# Designing a nanobody against a bacterial response regulator

The target is a bacterial response regulator, or possibly one domain of it: MKKKIKIGILDDDTSKVTQIITQLLYGMQEASKTKIDKYREYEFEPYEISIDLDIDEMIDFIRKNKIECVLVDYNLSSYANISFTGVQFAKCLESTLLDFPVFILTAYEDELYEQEVFNAYQVFDFTRYLSESEERIELNYKIIEQVLKYYKQIESWKGELKRLLPASGKSSEIDDRILYLDTMIEKSIDAEKALPDRIKRELQVDRVDELMKKIDKLLEED

The starting nanobody, numbered sequentially along its chain like the target: QVQLQESGGGLVQAGGSLRLSCAASGSTSIIRGLGWYRQAPGKLRELVAAIFTDGSTMYADSVKGRFTISRDNAKNTVYLQMNSLKAEDTAVYYCNALAAINGPLISYWGQGTQVTVSS

The two are predicted to dock like this:
Amino acid sequence: MKKKIKIGILDDDTSKVTQIITQLLYGMQEASKTKIDKYREYEFEPYEISIDLDIDEMIDFIRKNKIECVLVDYNLSSYANISFTGVQFAKCLESTLLDFPVFILTAYEDELYEQEVFNAYQVFDFTRYLSESEERIELNYKIIEQVLKYYKQIESWKGELKRLLPASGKSSEIDDRILYLDTMIEKSIDAEKALPDRIKRELQVDRVDELMKKIDKLLEED
Amino acid sequence: QVQLQESGGGLVQAGGSLRLSCAASGSTSIIRGLGWYRQAPGKLRELVAAIFTDGSTMYADSVKGRFTISRDNAKNTVYLQMNSLKAEDTAVYYCNALAAINGPLISYWGQGTQVTVSS
């Protein structure tokens, strides 16, 4: 049984979405078997993200379906019924789901845009993806690798948190790191409660106690 | 639900022609793409040709110029005209409908029809 990677596609061109999905599902068959052996255990489960949703609703859809990667059209705002750009969506998604894998869909005729977009995001050339088997294979590998990298980061956070928990309460640096890791894990697509409730409450009580001691000291002045 | 029924397969000499048909029934309004895929023994199932709701088409490099996909919307039927057949075209050919229902897009498959090209 192959492992499924859930991938969302945000583009108001329905035929373009369907063509991309066809190649995500079935476009690897022309690859050399030696080139695809590393990732042969994976297949894509594509989702169309409805353009009728606002950004918050789109992010909710992503979390509800546990979508693990998103391809978003660069020229999304060029259509009359959409009030935001693909880059605006990508930024919002990454701030809400920290380090979430996002690819920007471009076409050859897309205007040159700020170097910051190319530096910040993986770019997915739609025209080459559909017409060139080598480009398609490379991009499918990049998607798989970005999703695997994302889960490796989540597992790294979980591992560090597990190592630090026995030292909970021993220093403010350790406690701050524990709470940070809990936040990062909770803001991931694999959101599970990372801290036992008892430990999280103990750390929060300690912070309240520190504040109360500060207030008490200030109130003791003549 | 979408049901797909293939027909038109068979035995043909190299250089010959066949025309495959795939009739779609059921909830056909949800179909976003129709296509033909093939699988030879020991090989992965591969795209042969697809046609989408805007009329655009997609072909595998190995069949470009020899195969033509077309659609008859009145009959909800997709056709694959296969010309200049070669031995390497021997495979089971499957019709596929890619449909939008709930959540992810879903593939519906036919039972398959055998095409055998003899040399």

All structures and binding effects described here come from prediction, and none has been measured.

## 1. Pro104Phe

Consider Pro104Phe, in the nanobody's CDR3 loop. Does it raise, lower or preserve binding? It is predicted to preserve it, so the starting design remains the baseline, the best design so far.

Like proline, phenylalanine rests against target strand residues Glu45 and Tyr47. Nearby, binder Gly103 gains a backbone hydrogen bond with target Glu48, while binder Leu105 meets target Tyr47 but loses its backbone bond with Pro46. These changes may cancel out.

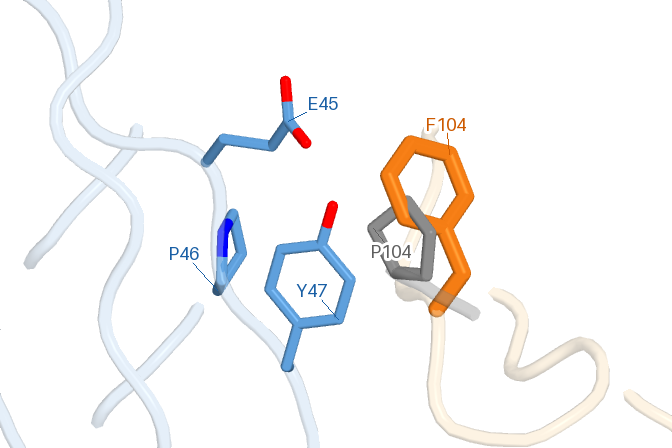
Pro104Phe beside target Glu45, Pro46 and Tyr47, with the old side chain gray, the new one orange and target residues blue. Only one of the repeated predictions is pictured each time, with dashes for its possible hydrogen bonds; the description keeps to bonds found in a majority of the models.

## 2. Arg32Ala and Pro104Thr

How does a candidate with Arg32Ala and Pro104Thr fare against the baseline? Its predicted binding is far worse, and it is set aside.

In the baseline, Arg32 of CDR1 lies against target Thr14 and Thr18, hydrogen-bonds to both, and forms a salt bridge with Glu48. Alanine cannot supply those polar bonds, and threonine replaces the rigid proline beside target Glu45 and Tyr47. The candidate has no reliably modelled binding position, and the effects of its substitutions cannot be separated.

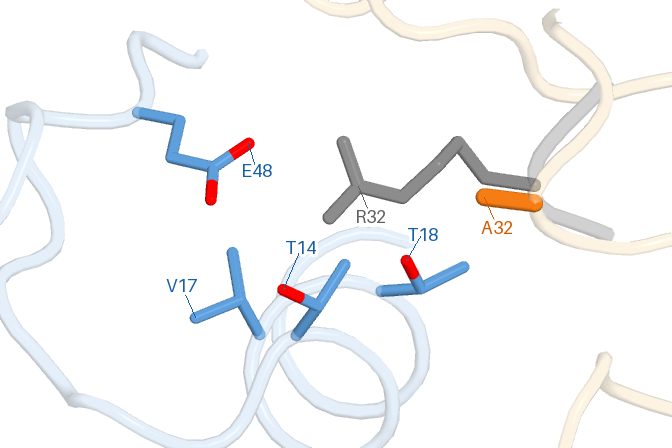
Arg32Ala with target Thr14, Val17, Thr18 and Glu48.

## 3. Asp54Gln and Gly103Leu

How do Asp54Gln and Gly103Leu together change affinity? They lower it in the prediction, so neither is kept.

Asp54 in CDR2 touches and hydrogen-bonds to Ser15 on the target helix, whereas glutamine finds no lasting partner. In CDR3, Gly103 only grazes target Tyr47, and leucine reaches target Phe61. The lost hydrogen bond may outweigh the new hydrophobic contact, though either substitution could be responsible.

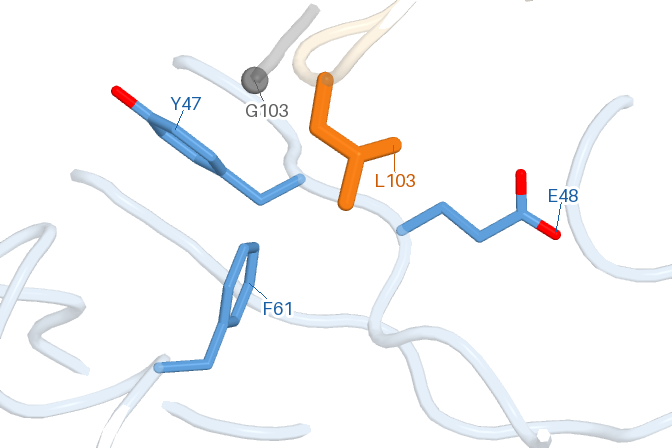
Gly103Leu with target Tyr47, Glu48 and Phe61.

## 4. Arg32Leu

Is Arg32Leu affinity-enhancing, affinity-reducing or affinity-neutral? It is predicted to be strongly affinity-reducing, and the baseline stands.

Leucine offers hydrophobic bulk but cannot replace arginine's hydrogen bonds to target Thr14 and Thr18 or its salt bridge with Glu48. No convincing bound arrangement emerges. This suggests that the starting design depends on arginine's polar link between the target's helix and strand.

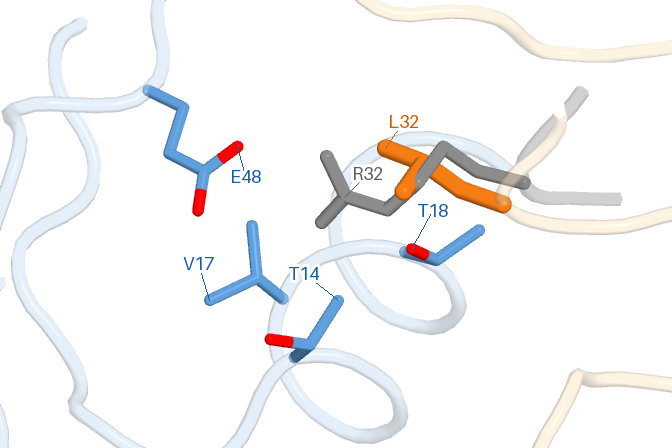
Arg32Leu with target Thr14, Val17, Thr18 and Glu48.

## 5. Gly55Asp and Leu105Tyr

What happens to binding with Gly55Asp and Leu105Tyr? It is predicted to go up, and both substitutions enter the new baseline.

Tyrosine at CDR3 position 105 keeps leucine's contact with target Ile21 and its backbone bond with Pro46. It also presses against target Thr18 and Glu48 and hydrogen-bonds to them, as suits a hydroxyl-tipped ring on a partly polar surface. Binder Leu98 shifts from target Ile21 to Thr22. Position 55 in CDR2 makes no consistent contact before or after, so tyrosine is the likelier contributor, although the pairing leaves that unproven.

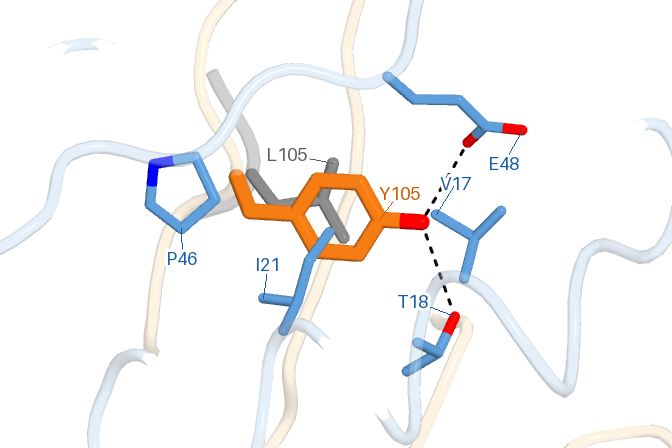
Leu105Tyr with target Val17, Thr18, Ile21, Pro46 and Glu48.

## 6. Arg32Ala

If Arg32Ala were built on this new baseline, would it bind better? Probably not: the two are predicted to be about even, and arginine stays.

Alanine still touches target Thr18 but gives up the Thr14 contact and the Glu48 salt bridge, and binder Leu98 loses contact with Thr18. Why is replacing arginine now tolerated? Plausibly, binder Tyr105 already links target Thr18 to Glu48, making arginine's link redundant.

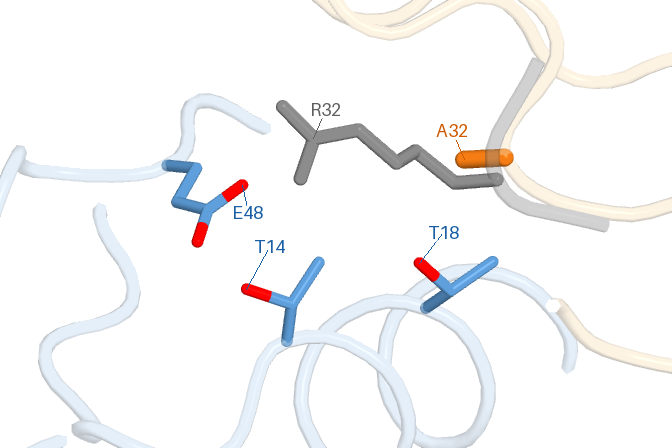
Arg32Ala with target Thr14, Thr18 and Glu48.

## 7. Gly33Asn

Take Gly33Asn, in CDR1. Does it strengthen, weaken or preserve binding? Computed binding is roughly preserved, and the baseline keeps glycine.

Glycine only brushes target Thr18, while asparagine settles against it and hydrogen-bonds to Thr22. Binder Leu98, however, loses its own contact with Thr18. That loss, or the cost of stripping water from an amide, may offset the new bond.

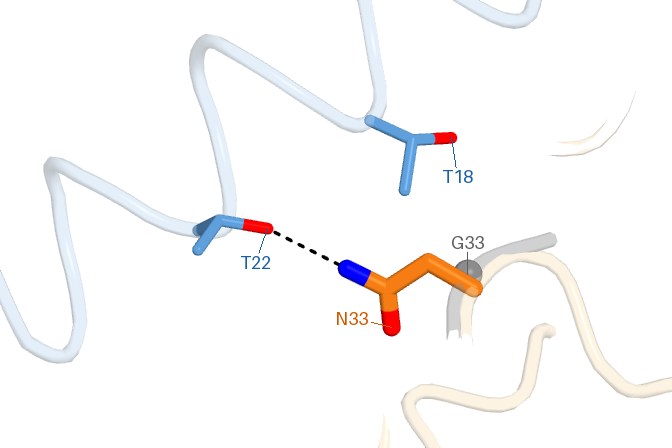
Gly33Asn with target Thr18 and Thr22.

## 8. Pro104Leu

How does Pro104Leu fare compared with the baseline? It fares better in predicted binding and is carried forward.

Leucine lies against target Glu45 and Tyr47 as proline does, and binder Gly103 gains a backbone hydrogen bond with target Glu48. Removing proline's constraint may help CDR3 pair with the target strand. Phenylalanine, on the starting design, gains the same bond but loses the one to target Pro46, which survives here.

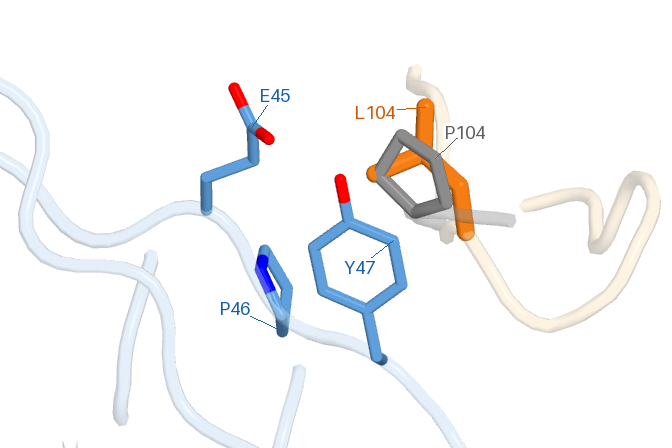
Pro104Leu with target Glu45, Pro46 and Tyr47.

## 9. Arg32Asn and Leu104Val

How does combining Arg32Asn with Leu104Val change affinity? It is expected to lower it, and the candidate is dropped.

Binder Arg32 touches only target Thr18 in this baseline, and asparagine touches Thr14 as well. The shorter valine keeps leucine's contact with target Tyr47 but loses Glu45. Since position 32 tolerates alanine once Tyr105 is present, valine is the more plausible cause, but it is not tested alone.

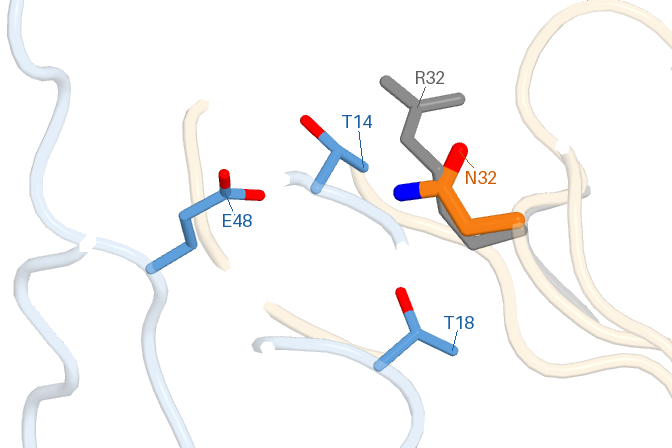
Arg32Asn with target Thr14, Thr18 and Glu48.

## 10. Ser56Thr

Would you class Ser56Thr as enhancing, reducing or neutral for affinity? It is modelled as about neutral, so serine remains.

Ser56 in CDR2 hydrogen-bonds to target Ser15 and Gln19, whereas threonine, with its extra methyl group, only skims them. The contacts do not explain why losing these bonds costs so little, though water may readily replace them.

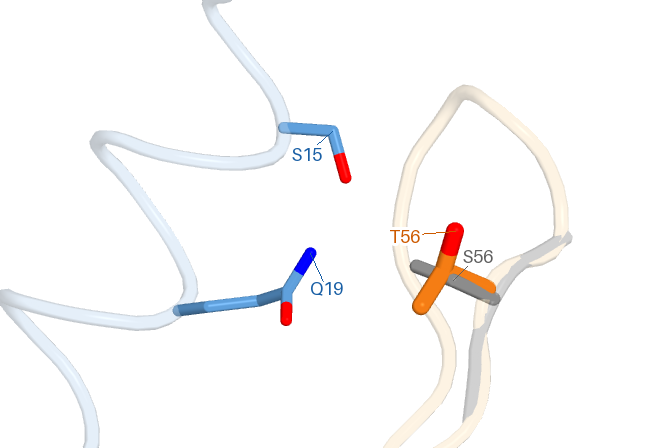
Ser56Thr with target Ser15 and Gln19.

## 11. Leu98Phe and Gly103Ile

What becomes of binding with Leu98Phe and Gly103Ile, both in CDR3? It is predicted to fall sharply, and neither is kept.

In the baseline, Leu98 sits against target Thr18 and Thr22, and Gly103 pairs with the backbone of target Glu48. The candidate cannot be placed on the target with confidence. Phenylalanine might crowd the helix, or the beta-branched isoleucine might distort the loop, but both ideas are conjecture.

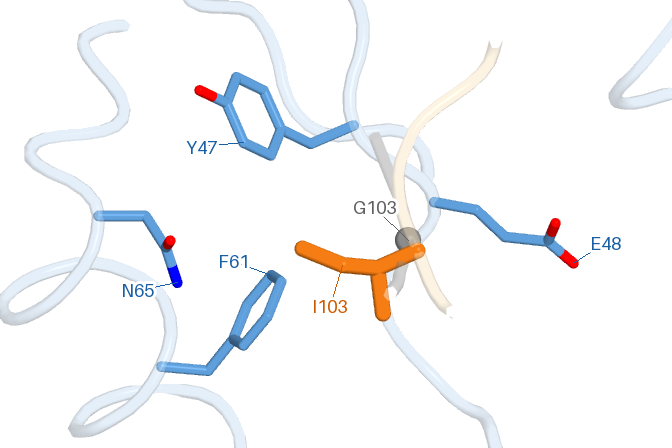
Gly103Ile with target Tyr47, Glu48, Phe61 and Asn65.

## 12. Ser107Tyr

Supposing Ser107Tyr were built, would it beat the baseline? Probably not: its predicted binding falls short, and serine stays.

Ser107 in CDR3 hydrogen-bonds to target Tyr26. Tyrosine gives up that bond and leans on target Leu25 instead. Its hydroxyl sits much farther from the backbone, and the new hydrophobic contact apparently fails to make up for a well-placed small polar group.

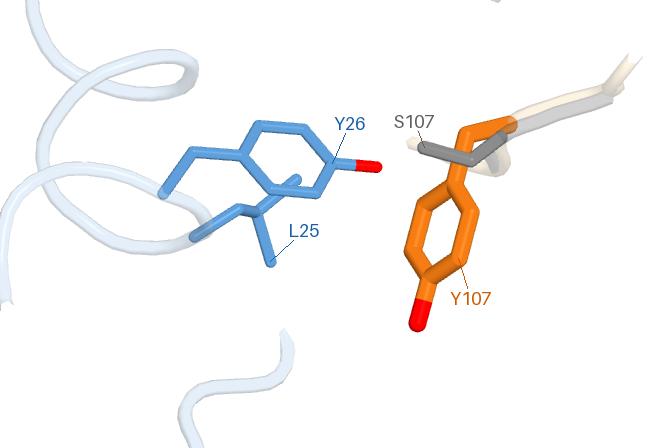
Ser107Tyr with target Leu25 and Tyr26.

## 13. Leu98Asp and Tyr105Phe

Consider Leu98Asp with Tyr105Phe. Does the pair raise, lower or preserve binding? It lowers predicted binding, leaving the baseline unchanged.

Aspartate loses leucine's contact with target Thr18 and scarcely reaches Thr22. Phenylalanine still meets target Thr18 and Ile21 and keeps the backbone bond with Pro46, but loses tyrosine's hydrogen bonds to Thr18 and Glu48 and its packing against Val17 and Glu48. Binder Arg32 regains its salt bridge with target Glu48, apparently without making up the deficit. Either substitution, or both, could account for the decline.

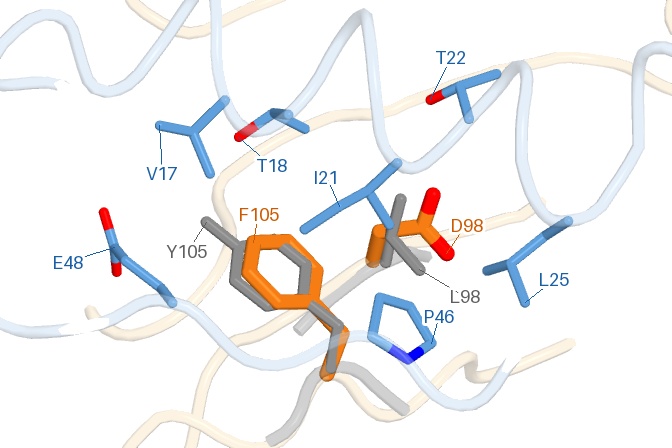
Tyr105Phe and Leu98Asp with target Val17, Thr18, Ile21, Thr22, Leu25, Pro46 and Glu48.

## 14. Arg32Met and Gly103Arg

How does a candidate carrying Arg32Met and Gly103Arg compare with the baseline? It is predicted to bind about equally well and is not adopted.

Methionine touches target Thr18 just as Arg32 does. The new Arg103 keeps the backbone bond with target Glu48, lies against Glu48, Ser50 and Phe61, and adds a salt bridge to Glu48 and a hydrogen bond to Ser50. Binder Leu98 also reaches target Ile21, and binder Asp61 is no longer close to the like-charged target Glu30. These apparent gains leave the tie unexplained, though immobilising a long, charged side chain may carry a cost.

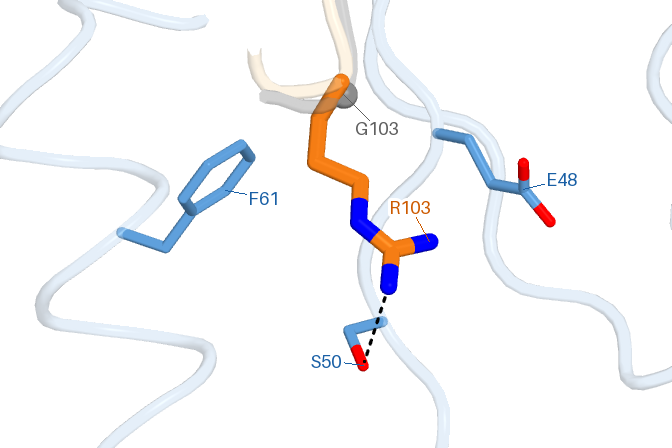
Gly103Arg with target Glu48, Ser50 and Phe61.

## The resulting design and what the target favors

The best design carries Gly55Asp, Pro104Leu and Leu105Tyr: QVQLQESGGGLVQAGGSLRLSCAASGSTSIIRGLGWYRQAPGKLRELVAAIFTDDSTMYADSVKGRFTISRDNAKNTVYLQMNSLKAEDTAVYYCNALAAINGLYISYWGQGTQVTVSS

It is predicted to bind far better than the starting nanobody, with a confidently modelled interface.

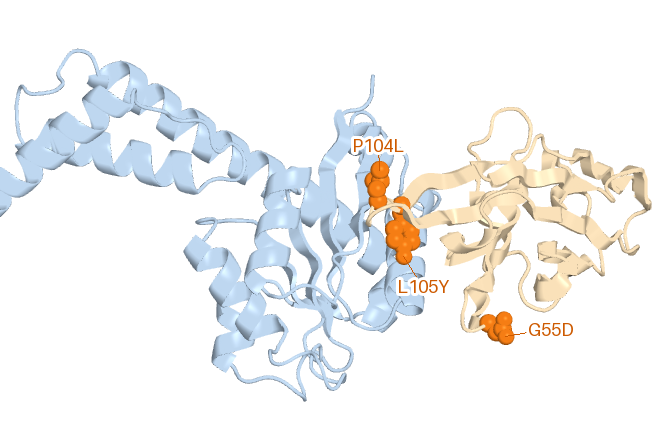
The whole final complex, with the target pale blue, the binder pale orange and the side chains changed by Gly55Asp, Pro104Leu and Leu105Tyr as orange spheres.

The predictions favor a CDR3 that engages the target's helix and strand together. Tyrosine suits position 105, where it packs against the helix and hydrogen-bonds to target Thr18 and Glu48. Leucine suits position 104, covering target Glu45 and Tyr47 while the neighbouring backbone pairs with Pro46 and Glu48. Glycine suffices at 103, and arginine is tolerated there alongside Met32. Along the helix, the favored design keeps an aliphatic Leu98 and a small, polar Ser107.

Around this core, binder Asp54 and Ser56 hydrogen-bond to target Ser15, although threonine is tolerated at 56. Binder Phe52 and Met58 lie along the helix, framework Tyr37 and Trp109 meet target Tyr26, and framework Arg45 and Glu46 meet target Gln29, but their importance is untested.

The predictions argue against removing binder Arg32 while position 105 is still leucine, and against tyrosine at 107. They also disfavor Asp54Gln with Gly103Leu, Arg32Asn with Leu104Val, Leu98Phe with Gly103Ile, and Leu98Asp with Tyr105Phe, each judged only as a pair. Overall, they favor preserving the backbone pairing and a polar link between helix and strand over simply adding contacts.